Editing a minibinder against a folate pathway kinase

The surface covered by this binder combines short stretches of helix, the edge of a sheet and several loops, including the acidic tail of the target chain. The target was 2-amino-4-hydroxy-6-hydroxymethyldihydropteridine pyrophosphokinase from Saprospiraceae, and the binder was a helical protein of 87 residues. All structures and binding effects described here were computed, and none was measured.

Target sequence: MVYLSLGTNVGDKITNLKNAVLEISKLGTIEAISSKYESAAWDGSVQEVFYNQVVAISTSINPNQLLEDIKNIEKRLGRKETYRWGPRVIDIDILFYNGEIIDEPGLTIPHPLLHQRNFVLIPMMEIASEWMHPKLHKNIEELYELSTDSNDVYLLDEDS

Starting binder: DEEAIKAFFEFFLEEAEKFFSKDFPDLDSDEAEEFLEEIRERIKEFRRLLRESRENEKNNKEYRIFLLVYLRFKRLEERIEKELKKR

Computed backbone of the complex, before any changes:
Amino acid sequence: MVYLSLGTNVGDKITNLKNAVLEISKLGTIEAISSKYESAAWDGSVQEVFYNQVVAISTSINPNQLLEDIKNIEKRLGRKETYRWGPRVIDIDILFYNGEIIDEPGLTIPHPLLHQRNFVLIPMMEIASEWMHPKLHKNIEELYELSTDSNDVYLLDEDS
Amino acid sequence: DEEAIKAFFEFFLEEAEKFFSKDFPDLDSDEAEEFLEEIRERIKEFRRLLRESRENEKNNKEYRIFLLVYLRFKRLEERIEKELKKR
Repeated sequence: MVYLSLGTNVGDKITNLKNAVLEISKLGTIEAISSKYESAAWDGSVQEVFYNQVVAISTSINPNQLLEDIKNIEKRLGRKETYRWGPRVIDIDILFYNGEIIDEPGLTIPHPLLHQRNFVLIPMMEIASEWMHPKLHKNIEELYELSTDSNDVYLLDEDS
Repeated sequence: DEEAIKAFFEFFLEEAEKFFSKDFPDLDSDEAEEFLEEIRERIKEFRRLLRESRENEKNNKEYRIFLLVYLRFKRLEERIEKELKKR
């Protein structure tokens, strides 16, 4: 089971997440999709509003190839502005790749910061609360209880 | 207070989980679907509470409690749905 984190803070954020899920579905079988969540990041004077989602897939694509395929998805979905340095429409991170521990240049699995991020832990608790972190030897619920992240994460109401 | 609110919702969740483990296997299809619908109605109530709590920016502790309880009810809903598919 591979867990991917999706984040977007520009444009039509709901559509950005939907398009990312469609592209991810070409890499394997979608096993679960979390609800969409809103989180905020503060850069000193401006609050950035992110929409976040976690997707679980089963795939035969190896970790290095998966990273390359994800980078290609991000590139195909593009940037909000026409310049090369404009904000990305979508960010996709590999959280877990089965029980593997990988630490290579450009590829660290499990994601090194996931246990410090409520915008990852809360969607993960929705779809995989008992999933074991292979390096930290704690499940997602235990990691959330230990987390000191004060970032507020809000469930998005898609029915309204 | 926060501890009392948490204990109240944990009690409801524990009773629903006990019913799922002990009584649900003996329910007929109509009764089993009725239980699932009761859980879904509770989930809808928590979604409303989450929306209302978010609008009250002064009490993020309350929102966090409702969110965690909501997530536990969503997990229970999923378990019930999986068992119903086996029938």

A script chose the edits. Each mutant was made from, and compared with, the best design up to that point, called the parent sequence.

The first mutant changed R to K at position 47, in the binder's third helix, and Y to W at position 63, in its fourth. Neither old residue had reliable contacts, because the starting design could not be placed on the target with confidence. Predicted binding was reduced. The mutant's placement was just as uncertain, and it was discarded.

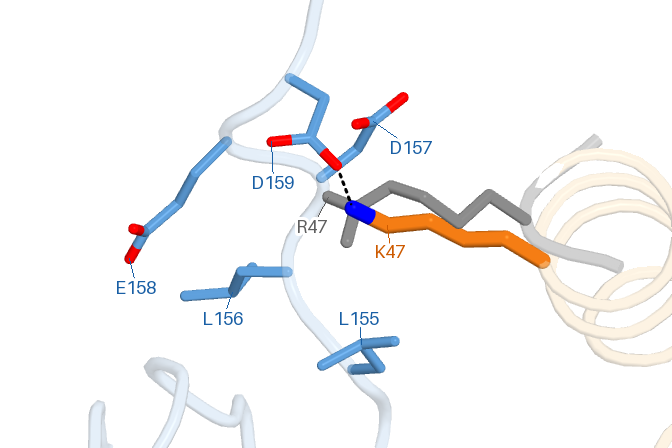
R to K at position 47 near target residues L155 to D159, with the old side chain gray, the new one orange and the target blue. Here and below, any dashes link polar atoms that lie close in one sampled model; the text counts only contacts that most of the models share.

Next came R to W at position 47 alone, exchanging a flexible, charged side chain with no established partner for a large aromatic one. This reduced predicted binding. With still no dependable pose, there were no contacts to explain why.

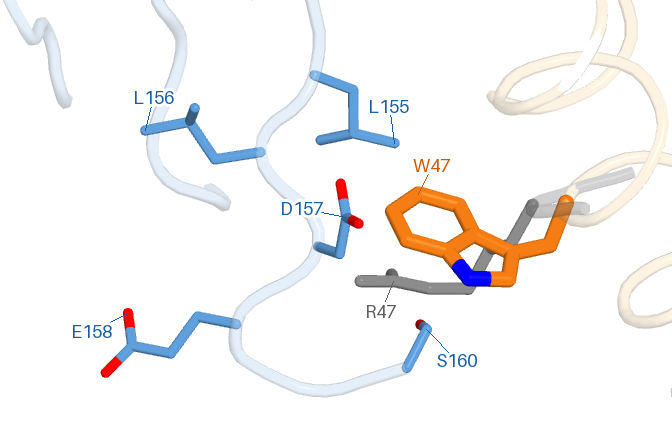
R to W at position 47, with target residues L155 to E158 and S160.

Two edits in the fourth helix followed, L to R at position 71 and R to Q at position 75, where neither old residue had a known partner. Predicted binding was reduced, and the model again failed to settle on an interface. The starting design remained the parent sequence.

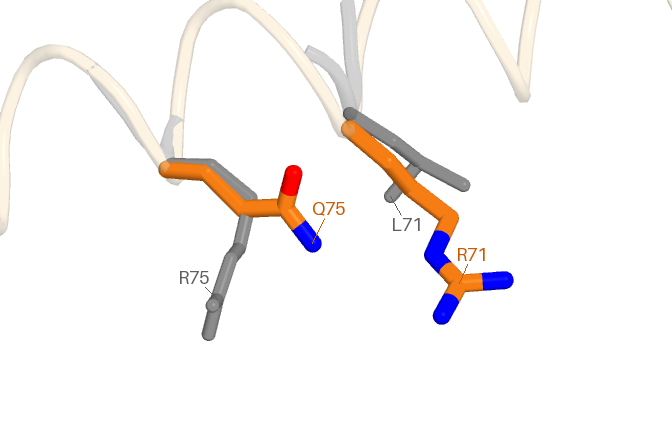
L to R at position 71 and R to Q at position 75, with the old binder laid onto the new pose and no target residue near enough to draw.

The next mutant replaced two glutamates that had no defined contacts: E to I at position 17, in the second helix, and E to L at position 78, in the fourth. Predicted binding improved, and a confident pose emerged. Binder L78 rested against the target's I127, while I17 made no lasting contact. A leucine plausibly suits that hydrophobic neighbor better than a charged glutamate, although the two edits were not tested apart. Both entered the parent sequence.

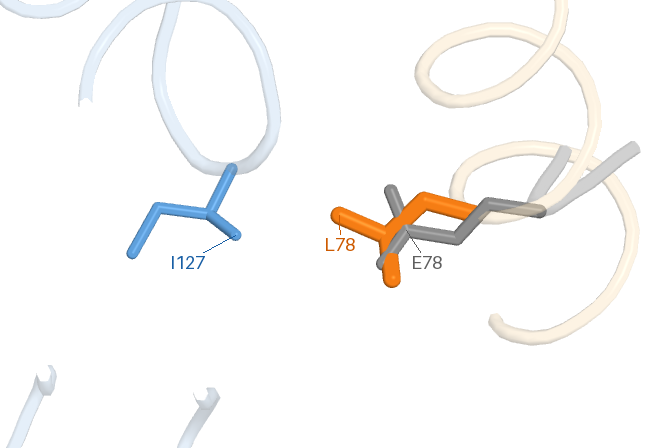
E to L at position 78, beside the target's I127.

Binder L71 now lay against the target's M125 and E126, and the following edit was L to V at position 71. The result was improved predicted binding, so valine was kept. It touched the same residues, but other contacts shifted. Binder R47 gained a salt bridge to the target's D159, and binder R75 left the target's S129 to lie against I127 and hydrogen bond to its backbone. The shorter side chain may have let the helix sit more snugly.

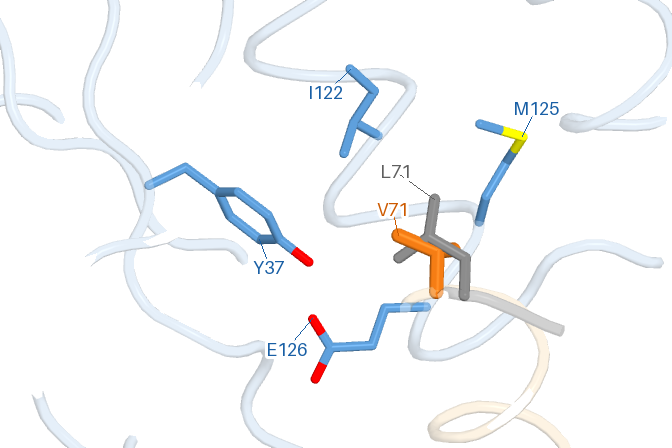
L to V at position 71, with target residues Y37, I122, M125 and E126.

Then came K to S at position 74, where the lysine had leaned on the target's E126. Predicted binding was reduced. Serine still reached E126, but the salt bridge from binder R47 to the target's D159 disappeared. Removing a positive charge near an acidic surface may have contributed. The parent sequence kept its lysine.

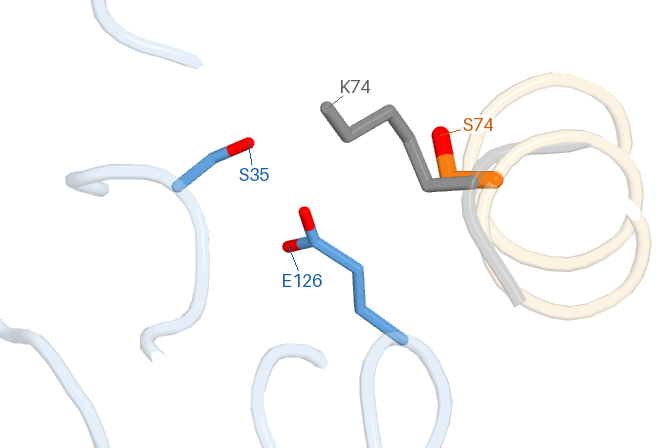
K to S at position 74, with the target's S35 and E126.

Another mutant paired R to K at position 47 with Y to F at position 70. The arginine had touched the target's L155, hydrogen bonded to the backbone of L156 and formed a salt bridge with D159. The tyrosine had also touched L155, and hydrogen bonded to S35. Predicted binding was essentially unchanged, and the parent sequence stood. Both new residues stayed against L155, and the lysine paired with the target's D157 instead. The hydrogen bonds were gone, so retaining the packing and a charge pair may have been enough.

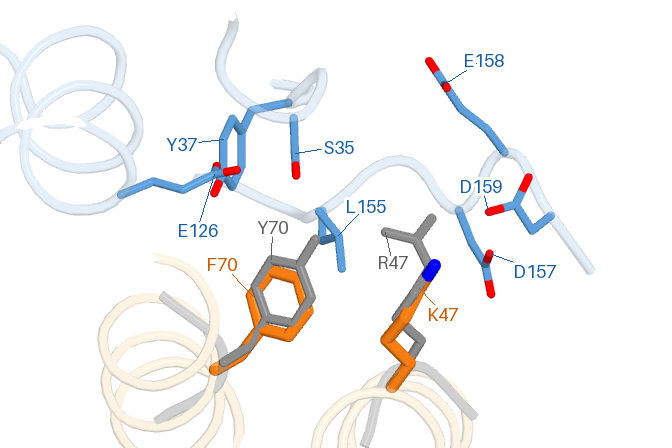
R to K at position 47 and Y to F at position 70, with target residues including S35, L155, D157 and D159.

The next edits were R to T at position 64 and L to V at position 78. Binder R64 had formed a salt bridge with the target's D152 and a hydrogen bond to the backbone of S150, while L78 had covered I127. Together they reduced predicted binding and were dropped. The threonine only grazed the target's Y144, the valine only brushed E126, and binder R47 lost its bridge to D159. Both replacements were probably too short for the old partners, though their separate costs are unknown.

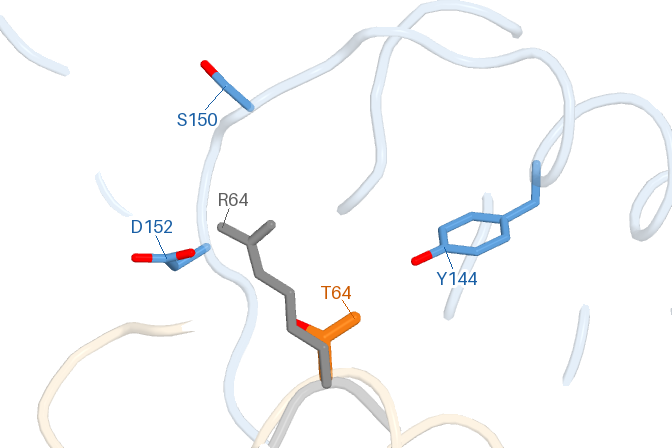
R to T at position 64, with the target's Y144, S150 and D152.

Y to F at position 70 was then tried alone, removing the hydroxyl that bonded to the target's S35 from the ring that met L155. Predicted binding stayed about the same. The phenylalanine kept the L155 contact, and binder R75 picked up the target's A128. The ring therefore seemed to matter more than its hydroxyl. Tyrosine remained in the parent sequence.

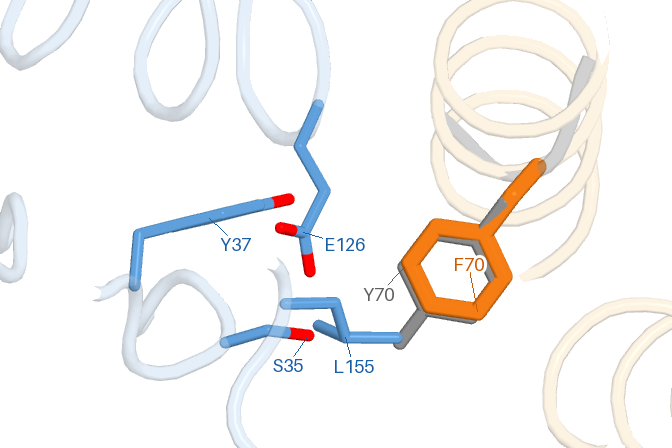
Y to F at position 70, with target residues S35, Y37, E126 and L155.

The following mutant combined L to P at position 13, in the second helix, with K to S at position 74. The leucine had no persistent target contact, and the lysine lay against the target's E126. Predicted binding was improved, and both edits were carried forward. Serine again touched E126, binder R47 again lost the target's D159, and binder R75 gained A128. Since the serine alone had been unfavorable in the same parent sequence, the proline apparently made the difference, yet it stayed clear of the target. Proline tends to disrupt helices and might have adjusted the binder's shape, but the contacts do not explain the gain.

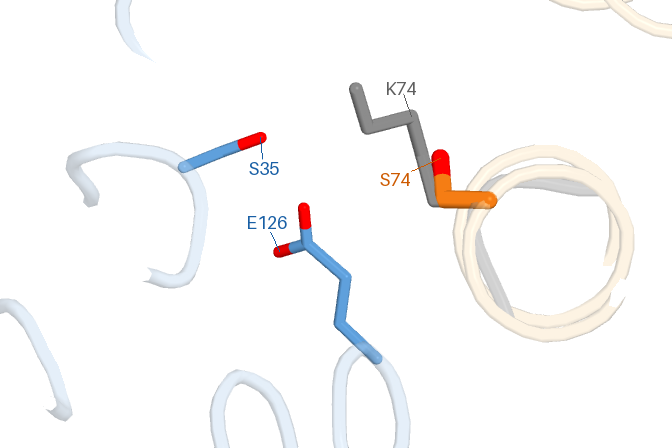
K to S at position 74, shown with target residues S35 and E126.

Next were S to A at position 21, which had no regular target partner, and R to Y at position 75. The arginine had stretched across the target's E126, I127, A128 and E130, with a hydrogen bond to the I127 backbone and a salt bridge to E130. The pair improved predicted binding and joined the parent sequence. Binder Y75 covered the target from E126 through E130, now including S129, with a hydrogen bond to E130 and a backbone-to-backbone one with E126. A21 remained out of contact. A broad ring with a polar tip seems well suited to this turn from helix into loop, although the alanine, which favors helices, may have helped too.

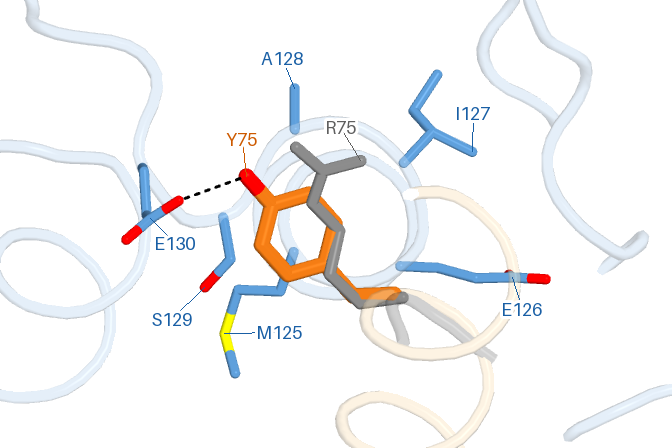
R to Y at position 75, with target residues M125 to E130.

The next mutant made two alanine edits, L to A at position 50, in the third helix, and S to A at position 74. The leucine had rested on the target's L155 and the serine on E126. Predicted binding was reduced, so neither was kept. A74 still touched E126, but A50 no longer reached the target, and binder R79 lost its salt bridge to the target's E130. New hydrogen bonds, from binder Y63 to the target's V153 backbone and from binder Y70 to E126, did not compensate. Lost hydrophobic cover over L155 is a plausible cause, though it was not isolated.

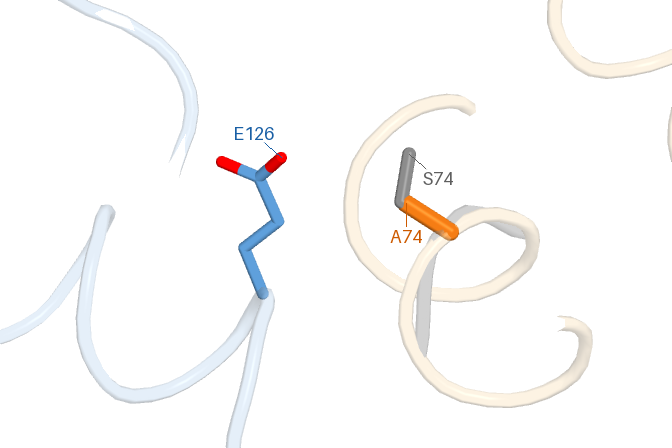
S to A at position 74, beside the target's E126.

Binder R47, still touching the target's L155 and bonded to the backbone of L156, was then edited alone: R to Y at position 47. Reduced predicted binding left the parent sequence as it was. The tyrosine lay against L155 and E158, and hydrogen bonded to D157 and the E158 backbone. However, binder Y70 lost the target's S35 and binder S74 lost E126. The ring may have shifted the binder, and it also removed a positive charge beside the acidic tail.

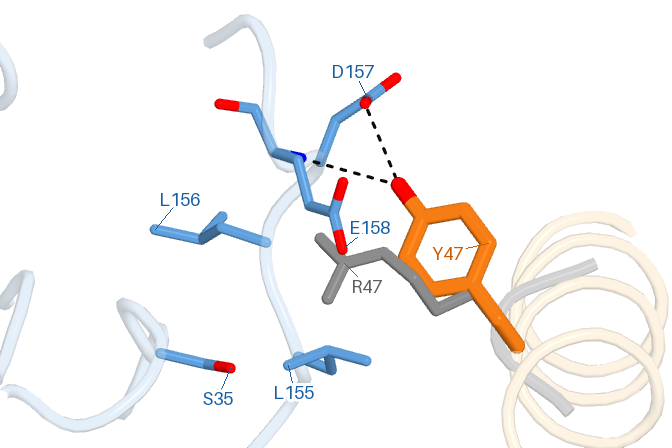
R to Y at position 47, with the target's S35 and L155 to E158.

Then came R to V at position 64, where the arginine had paired with the target's D152, and L to D at position 67, where the leucine had sat against I122. Predicted binding was sharply reduced, and the pose became unreliable. The discarded mutant had probably both broken a salt bridge and put a charge against a hydrophobic patch, and either could have been costly.

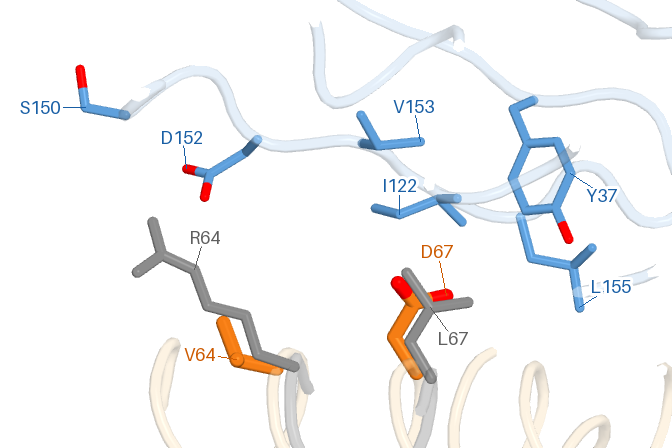
R to V at position 64 and L to D at position 67, laid onto the earlier design's pose, with target residues including I122 and D152.

Another pair was V to N at position 71 and S to N at position 74. The valine had contacted the target's M125 and E126, and the serine E126. Predicted binding was greatly reduced, with no trustworthy placement, and the parent sequence was retained. A polar amide likely fits poorly against M125, and asparagine is a weak helix former at either position.

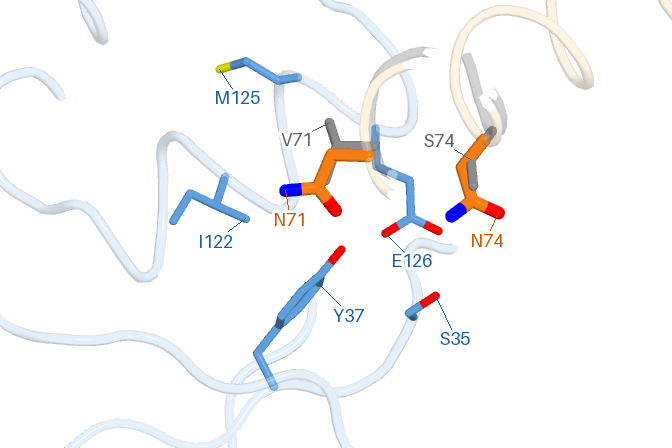
V to N at position 71 and S to N at position 74, laid onto the earlier design's pose, with target residues including M125 and E126.

The edit R to E at position 47 reversed the charge of the residue that met the target's L155 and the L156 backbone. Predicted binding was reduced. The glutamate made only glancing contact with L155 and lacked the backbone hydrogen bond. Repulsion from the target's D157, E158 and D159 is a likely reason, consistent with the tyrosine also faring worse than arginine here.

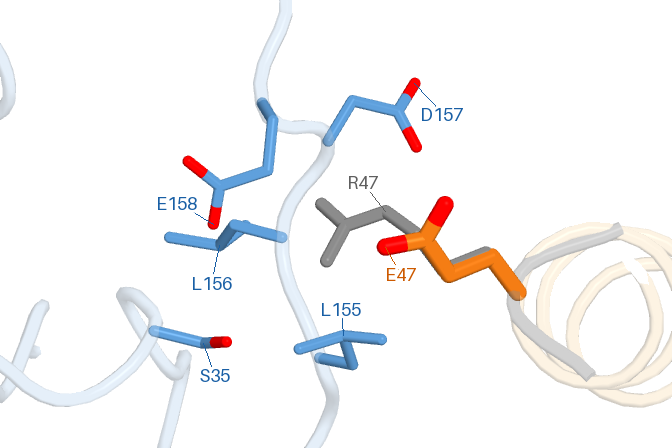
R to E at position 47, with the target's S35 and L155 to E158.

The best design overall was thus the mutant that introduced A21 and Y75, which also carried P13, I17, V71, S74 and L78. It had a confident modelled interface, and its predicted binding was greatly improved over the start.

Final binder: DEEAIKAFFEFFPEEAIKFFAKDFPDLDSDEAEEFLEEIRERIKEFRRLLRESRENEKNNKEYRIFLLVYVRFSYLELRIEKELKKR

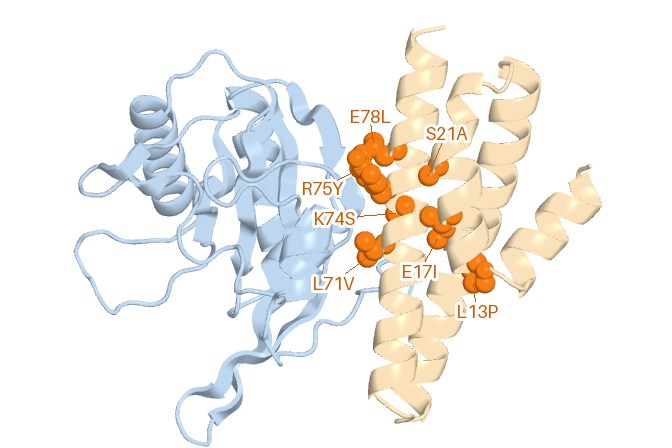
The whole final complex, with the target pale blue, the binder pale orange and side chains that differ from the start as orange spheres.

For this target, the predictions favor a helix with a hydrophobic face: binder L67 against the target's I122, L68 against Y144, V71 against M125 and L78 against I127. Valine was preferred to leucine at position 71, and a tyrosine at 75 spanned the target's E126 to E130. At the target's tail, binder L50 and an aromatic ring at 70, either tyrosine or phenylalanine, covered L155, while Y63 lay against Y154.

Around that core, the predictions favor long, positive side chains. Binder R47 met the tail, and R51, R54, R64, R72 and R79 paired with the target's D157, E38, D152, E141 and E130, respectively, though of those salt-bridging positions only 64 was edited. The predictions argue against acidic or aromatic residues at binder position 47. Less certainly, because the edits came in pairs, they also argue against polar or charged residues at 67 and 71, and against shortening the side chains at 50, 64 and 78.